# Side-chain swaps in a minibinder against a bacterial OB-fold protein

The target is a bacterial OB-fold domain-containing protein.

Target sequence: MPAEDSAEKPLIQLREILSQTAEKGDATISGVVIKRISPGNYLIHDGTGTLEVDIPHHKLPPGGLLPHTPIRLQGVIQHDGNESLEIDVDTIHWSF

Starting binder sequence: MSEREVERVLRILRRTVRRYGASAEGYARVARLWRYMVESGASEAAIRRFARLYRELIAEAEA

A model of the two together, with the target as the first chain:
């Protein structure tokens, strides 16, 4: 029988983004917050690398995310116009 | 994921943070362990135990 056709955002590794090998499209990242770089911009480690990501302000808890917080991010991988890949974050889950 | 497996993961987490702290290696190891928990189908309760223990260990290390 055919596999389920529902659109699940695949879990990817930051290494794939950093090495420019990730496929553009929906993605999920499971990682740990290292630090806040600026309001809404965070450094995340997922075990394979680190990446600065912007997280929509309305999705954050009051005071933002603390270092060492496990999170799951969902969004879209796309080019930033210079052949570099980035993730455009739509959703974050941190209430572990 | 069985309770025994969860307890093993939490023991590894404790050892990892005590040995590596908030170093780059520490972050990498904890993030890999976190991903393993999620991918292995850990219950929400087990996931919360992991997150709480991690925060406690880091707070102790930084005190």
């Amino acid at each position: 029988m055919p596999a389920e056709d529902s659109a699940e955002k695949p879990l990817i590794q930051l290494r794939e983004i950093l090495s420019q090998t990730a496929e553009k499209g929906d993605a999920t990242i499971s990682g740990v917050v290292i630090k806040r770089i600026s309001p809404g911009n965070y450094l995340i480690h997922d075990g394979t690398g680190t990446l600065e990501v912007d997280i929509p302000h309305h999705k954050l808890p009051p005071g933002g995310l603390l270092p060492h917080t496990p999170i799951r991010l969902q969004g879209v991988i796309q080019h930033d116009g210079n052949e570099s890949l980035e993730i455009d974050v739509d959703t974050i889950h941190w209430s572990f | 994921m069985s309770e025994r497996e969860v307890e093993r993961v939490l023991r590894i987490l404790r050892r990892t943070v005590r040995r590596y702290g908030a170093s780059a290696e520490g972050y990498a190891r904890v993030a890999r362990l976190w991903r393993y928990m999620v991918e292995s189908g850990a219950s929400e309760a087990a996931i919360r135990r992991f997150a709480r223990l991690y925060r406690e260990l880091i707070a102790e290390a930084e005190a």

All structures and all gains or losses in binding described here are computed predictions, unconfirmed by experiment.

## A31F + W34Y + Y54F

In the binder's second helix, Ala31 rests against target Asp46, and Trp34 covers target Ser30, Gly31, Pro70 and Phe96. In its third helix, Tyr54 touches target Val32 and hydrogen-bonds to His68. Swapping all three is predicted to weaken binding greatly, so the starting sequence remains the working design. No reliable complex emerges. Crowding at 31, a smaller ring at 34 or the missing hydroxyl at 54 could each contribute.

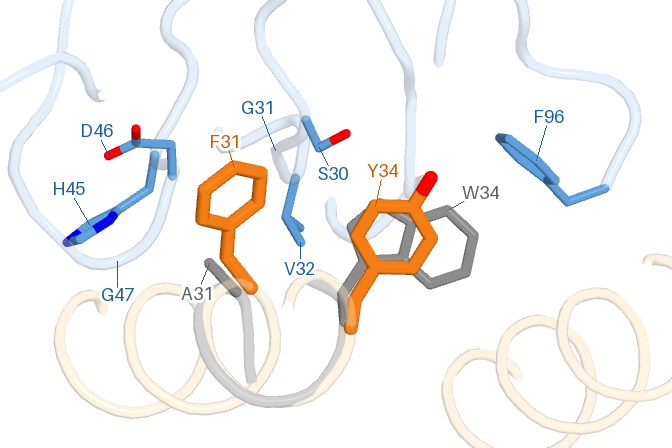
W34Y and A31F overlaid on the starting pose, with old side chains gray, new ones orange and target residues, including Ser30, Asp46 and Phe96, blue. The close-ups each come from a single predicted structure, whose polar contacts are dashed; the text follows the consensus of the predictions, so the two can differ.

## A22S

Ala22 lies in a binder loop and only grazes target His68. With serine here, the candidate ranks higher and becomes the working design. Ser22 hydrogen-bonds to His68, while binder Arg32 stops packing against target Gly47. The added hydroxyl probably turns a marginal contact into a useful polar one with little extra bulk.

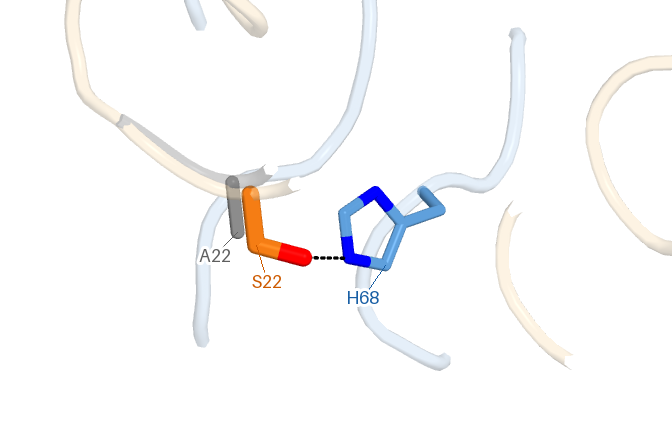
A22S beside target His68.

## Y27W

Binder Tyr27, in the second helix, lies against target Val32, Ile34 and His68 and hydrogen-bonds to that histidine. Tryptophan is predicted to impair binding and is not kept. Its larger ring retains those neighbors and reaches target Val33, but makes no hydrogen bond. Binder Arg32 regains target Gly47, and binder Ala28 loses target His45. The extra surface apparently does not make up for tyrosine's fit and polar contact.

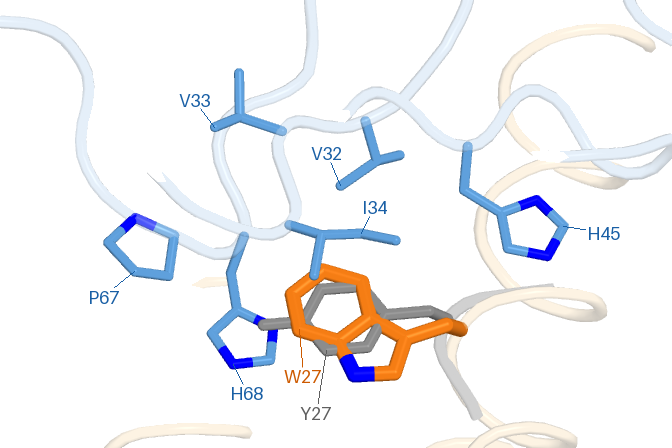
Y27W among target Val32, Val33, Ile34 and His68.

## Y27I + A51M + Y54T

This candidate replaces both binder tyrosines that touch target Val32 and His68, along with Ala51, which meets target Pro70 from the third helix. It ranks far lower and is dropped. Its placement on the target is uncertain. Losing both aromatic rings and their hydrogen bonds is a plausible cause, though the longer side chain at 51 may also interfere.

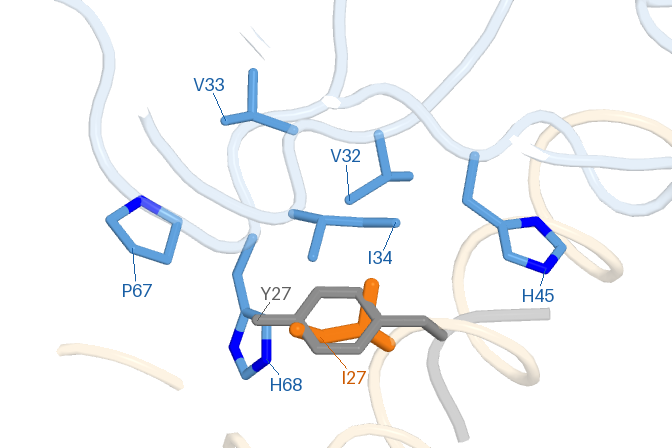
The Y27I swap near target Val32, Ile34, His45 and His68.

## E62S

Glu62, near the end of the binder's third helix, makes only glancing contact with target His68. Serine is predicted to be neutral, and the working design keeps glutamate. Ser62 has no consistent partner on the target, which suggests a peripheral position. Elsewhere, binder Tyr27 gains a hydrogen bond to the backbone of target Ile34 and binder Arg32 meets target Gly47, without evident benefit.

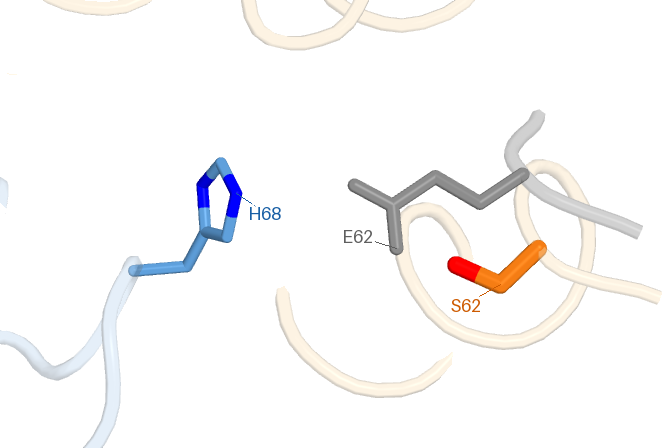
E62S shown with target His68.

## A31T

Binder Ala31, whose methyl group sits against target Asp46, becomes threonine. The swap is predicted to be strongly deleterious, so alanine stays. The candidate has no dependable bound structure. Threonine branches close to the backbone and suits helices less well than alanine, so it may crowd a tight spot or unsettle the helix. Limited room would also fit the earlier candidate containing A31F.

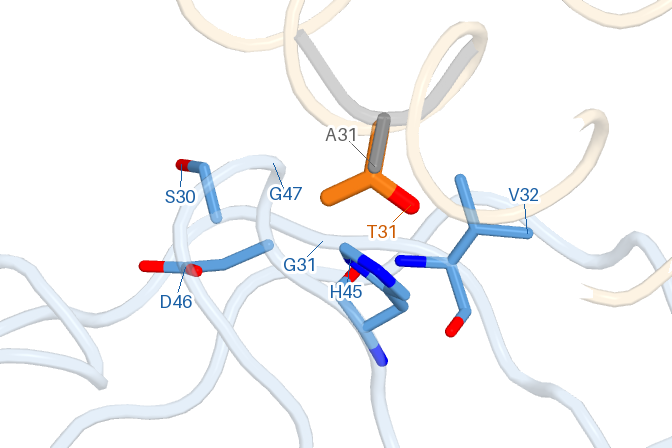
A31T placed on the working design's pose, near target Val32, His45 and Asp46.

## R35E

From the second helix, binder Arg35 touches target Leu11 and Gln13, hydrogen-bonds to the Ile12 backbone and forms a salt bridge with Asp46. The glutamate candidate is a much poorer predicted binder and is set aside. Its contacts cannot be assigned with confidence. Glutamate would likely be repelled by Asp46, and it cannot donate hydrogen bonds as arginine does.

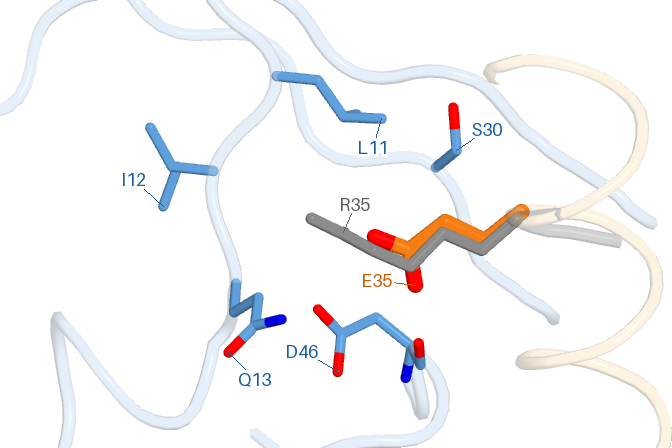
R35E overlaid on the working design's pose, with target Leu11, Ile12, Gln13 and Asp46.

## R35Y + A51L + Y54L

These swaps alter binder Arg35, the partner of target Asp46, together with Ala51 beside target Pro70 and Tyr54 beside target Val32 and His68. The combination is predicted to impair binding severely and is not carried forward. No convincing binding mode appears. Loss of arginine's polar contacts would agree with R35E, but either leucine could share the blame.

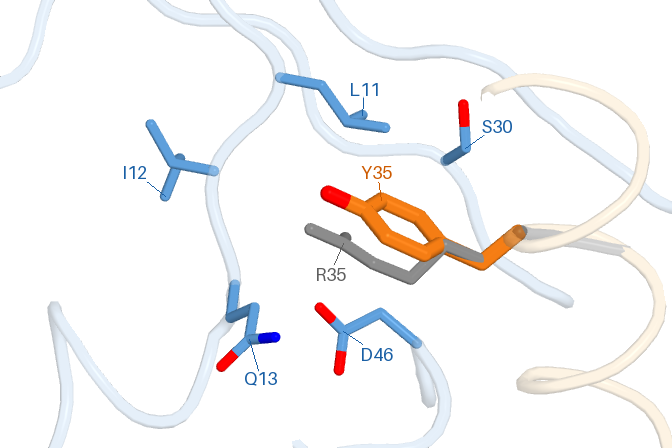
R35Y superimposed on the working design's pose, near target Leu11, Gln13 and Asp46.

## Y27Q + R48Y + Y54H

Binder Tyr27 and Tyr54, both hydrogen-bonded to target His68, become smaller polar residues. Arg48, which leans on target Phe96 from the third helix, becomes tyrosine. The candidate ranks far below the working design, which stands. The modelled complex is unreliable. Reduced cover over target Val32 and Ile34 may matter, although the three effects cannot be separated.

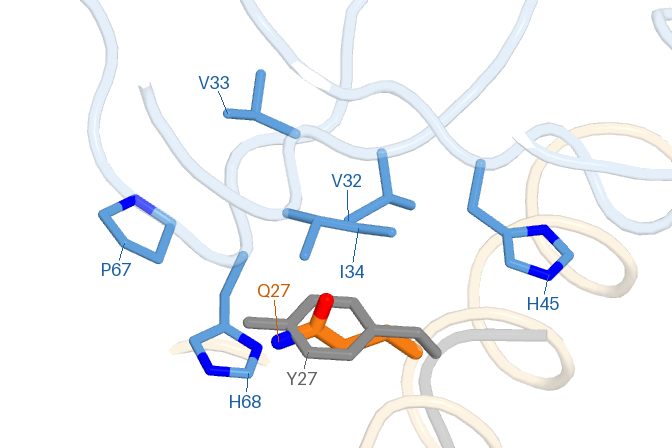
Y27Q set onto the working design's pose, facing target Val32, Ile34 and His68.

## Y27E

Here glutamate alone replaces the binder's Tyr27 ring against target Val32, Ile34 and His68. Binding is predicted to weaken sharply, and the swap is discarded. There is no trustworthy structure to inspect, but placing a carboxylate against valine and isoleucine probably costs it hydration while giving up the ring's packing.

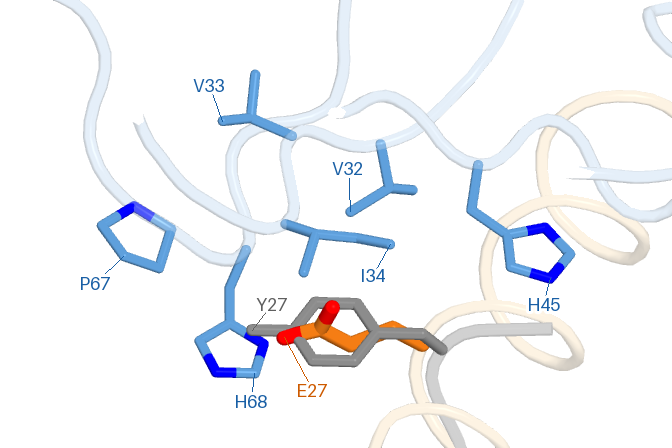
Y27E on the working design's pose, with target Val32, Ile34, His45 and His68.

## Y27R

Arginine brings a long, positively charged side chain to the same binder position, where tyrosine covers target Val32, Ile34 and His68. This candidate is a far poorer predicted binder, so tyrosine remains. It finds no well-defined position on the target. Since both charges fare badly, the site likely prefers a neutral ring.

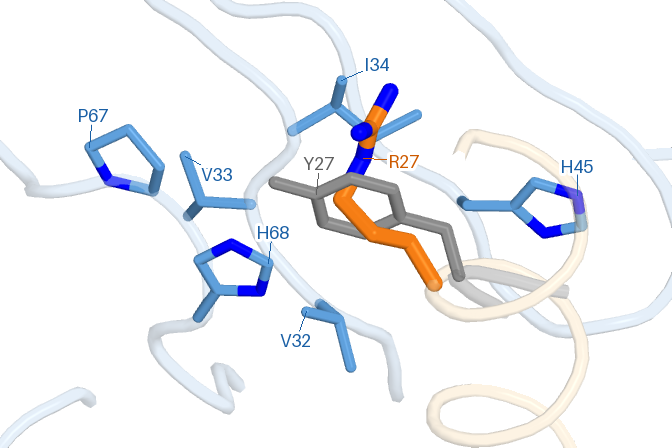
R27 of the Y27R swap overlaid on the working design's pose, near target Val32, Ile34 and His68.

## Y54Q

Binder Tyr54 contacts target Val32 and His68 and hydrogen-bonds to the latter. Changing it to glutamine is predicted to be highly deleterious, and the working design is unchanged. The bound arrangement is too uncertain to interpret. Glutamine can form hydrogen bonds, but its flexible side chain may not place the amide where it could compensate for the lost tyrosine contacts.

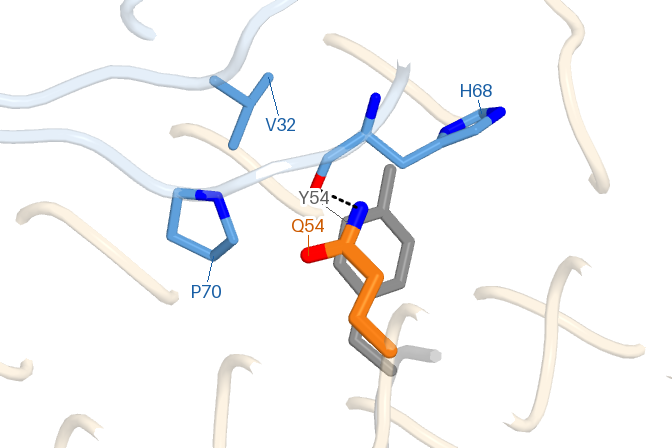
Y54Q beside target Val32, His68 and Pro70.

## A28G

Ala28, in the binder's second helix, presses against target His45, and glycine removes its methyl group. The swap is predicted to improve binding and joins the working design. Gly28 just brushes target His45 and Gly47, while binder Arg32 again packs against Gly47. Glycine usually costs helix stability, but here the smaller residue may let the helix settle more comfortably on the target.

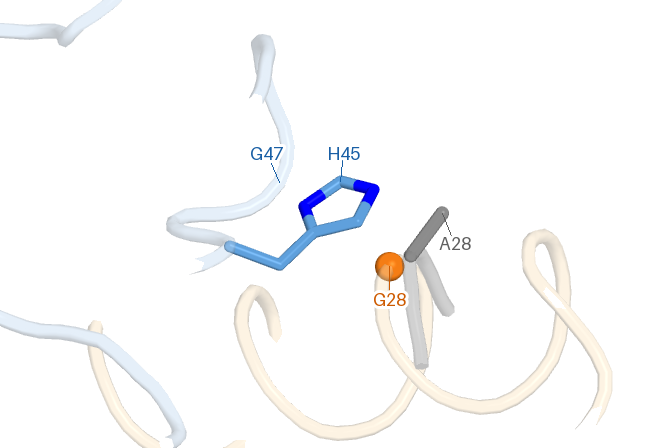
A28G next to target His45 and Gly47.

## Y27S

Binder Tyr27 now touches target His45 as well as Val32, Ile34 and His68. Serine keeps a hydroxyl but removes the ring. The candidate ranks much lower and is not retained. It yields no credible complex. Serine is probably too short either to cover the hydrophobic patch or to reach His68 as tyrosine does.

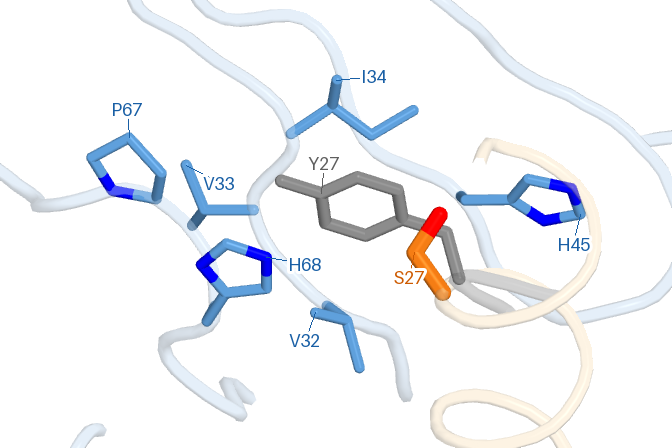
Y27S laid over the working design's pose, with target Val32, Ile34, His45 and His68.

## Y54Q with Gly28 in place

In the current working design, Tyr54 lies against target Val32, His68 and Pro70 without a hydrogen bond. Glutamine is again predicted to weaken binding greatly and is left out. Its contacts remain uncertain. Because the tyrosine has no modelled hydrogen bond to lose this time, uncompensated loss of packing seems the likelier explanation.

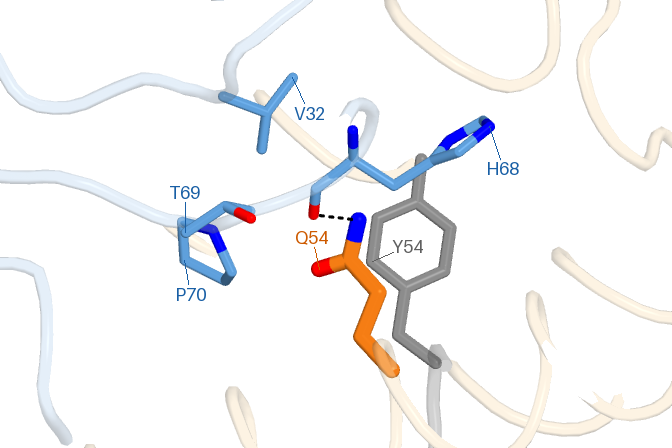
Y54Q among target Val32, His68, Thr69 and Pro70.

## I47L

Ile47, in the binder's third helix, only skims target Ser95 and Phe96. Its isomer leucine is predicted to strengthen binding greatly and is carried forward. Leu47 packs against Phe96, and the binder's second helix also gains contacts, Ala31 with target His45 and Val38 with target Ser30. Moving the branch farther from the backbone likely fits the aromatic ring better and may help seat both helices.

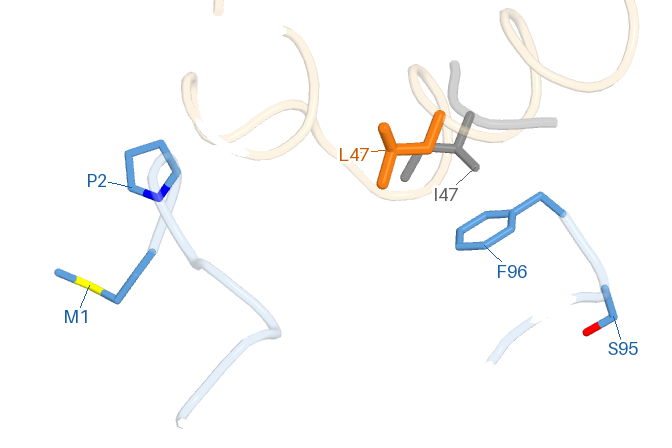
I47L near target Ser95 and Phe96.

## V38I + E39A + Y54N

In the binder's second helix, Val38 touches target Ser30 and Arg72, and Glu39 rests on target Leu11. Binder Tyr54 contacts target Val32, His68 and Pro70, with a hydrogen bond to His68. Together the three swaps are predicted to be beneficial, and all enter the working design.

Ile38 keeps valine's partners and reaches Leu11, which Ala39 now scarcely meets. Asn54 hydrogen-bonds to the His68 backbone. Binder Trp34 gains target Ile71, while binder Arg35 gains target Ser30 and loses its bond to the Ile12 backbone. Asparagine, shorter than glutamine, may position its amide better, or the other swaps may offset a cost at 54. None can be credited individually.

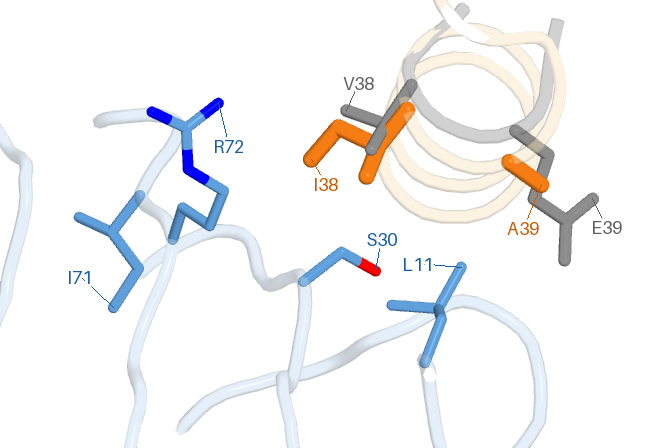
V38I and E39A with target Leu11, Ser30, Ile71 and Arg72.

## A22S + A28G + V38I + E39A + I47L + Y54N

The best design overall carries these six swaps. It ranks far higher than the start, and its interface is predicted with confidence.

Final binder sequence: MSEREVERVLRILRRTVRRYGSSAEGYGRVARLWRYMIASGASEAALRRFARLNRELIAEAEA

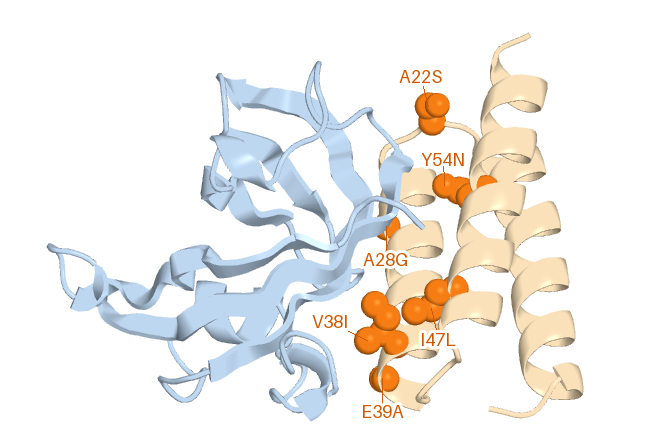
The whole final complex, with the target pale blue, the binder pale orange and side chains that differ from the start as orange spheres.

## What the predictions favor for this target

Around target Val32, Ile34 and His68, the predictions favor tyrosine at binder position 27, combining a neutral ring with a hydrogen bond. A small hydroxyl side chain at 22 gives His68 another polar partner, and binder Ile58 adds packing. Position 54 accommodates tyrosine, or asparagine when accompanied by Ile38 and Ala39.

Along the binder's second helix, small residues are favored at 28 and 31, facing target His45 to Gly47. Arginine is preferred at 35, although in the final model it bonds to the backbone of target Asp46 instead of forming the salt bridge. Binder Trp34, never swapped alone, spans target Ser30, Pro70 and Phe96 and hydrogen-bonds to the Gly31 and Ile71 backbones. An aliphatic side chain at 38 covers target Leu11, Ser30 and Arg72.

On the third helix, the predictions strongly favor leucine over isoleucine at 47, against target Phe96. Binder Arg48, Ala51 and Arg55 also contact that residue, and binder Glu44 forms a salt bridge with target Arg72.

The swaps to avoid, each predicted to weaken binding greatly on its own, are glutamate, arginine or serine at 27, threonine at 31, glutamate at 35 and glutamine at 54. Tryptophan at 27 carries a smaller but clear predicted cost.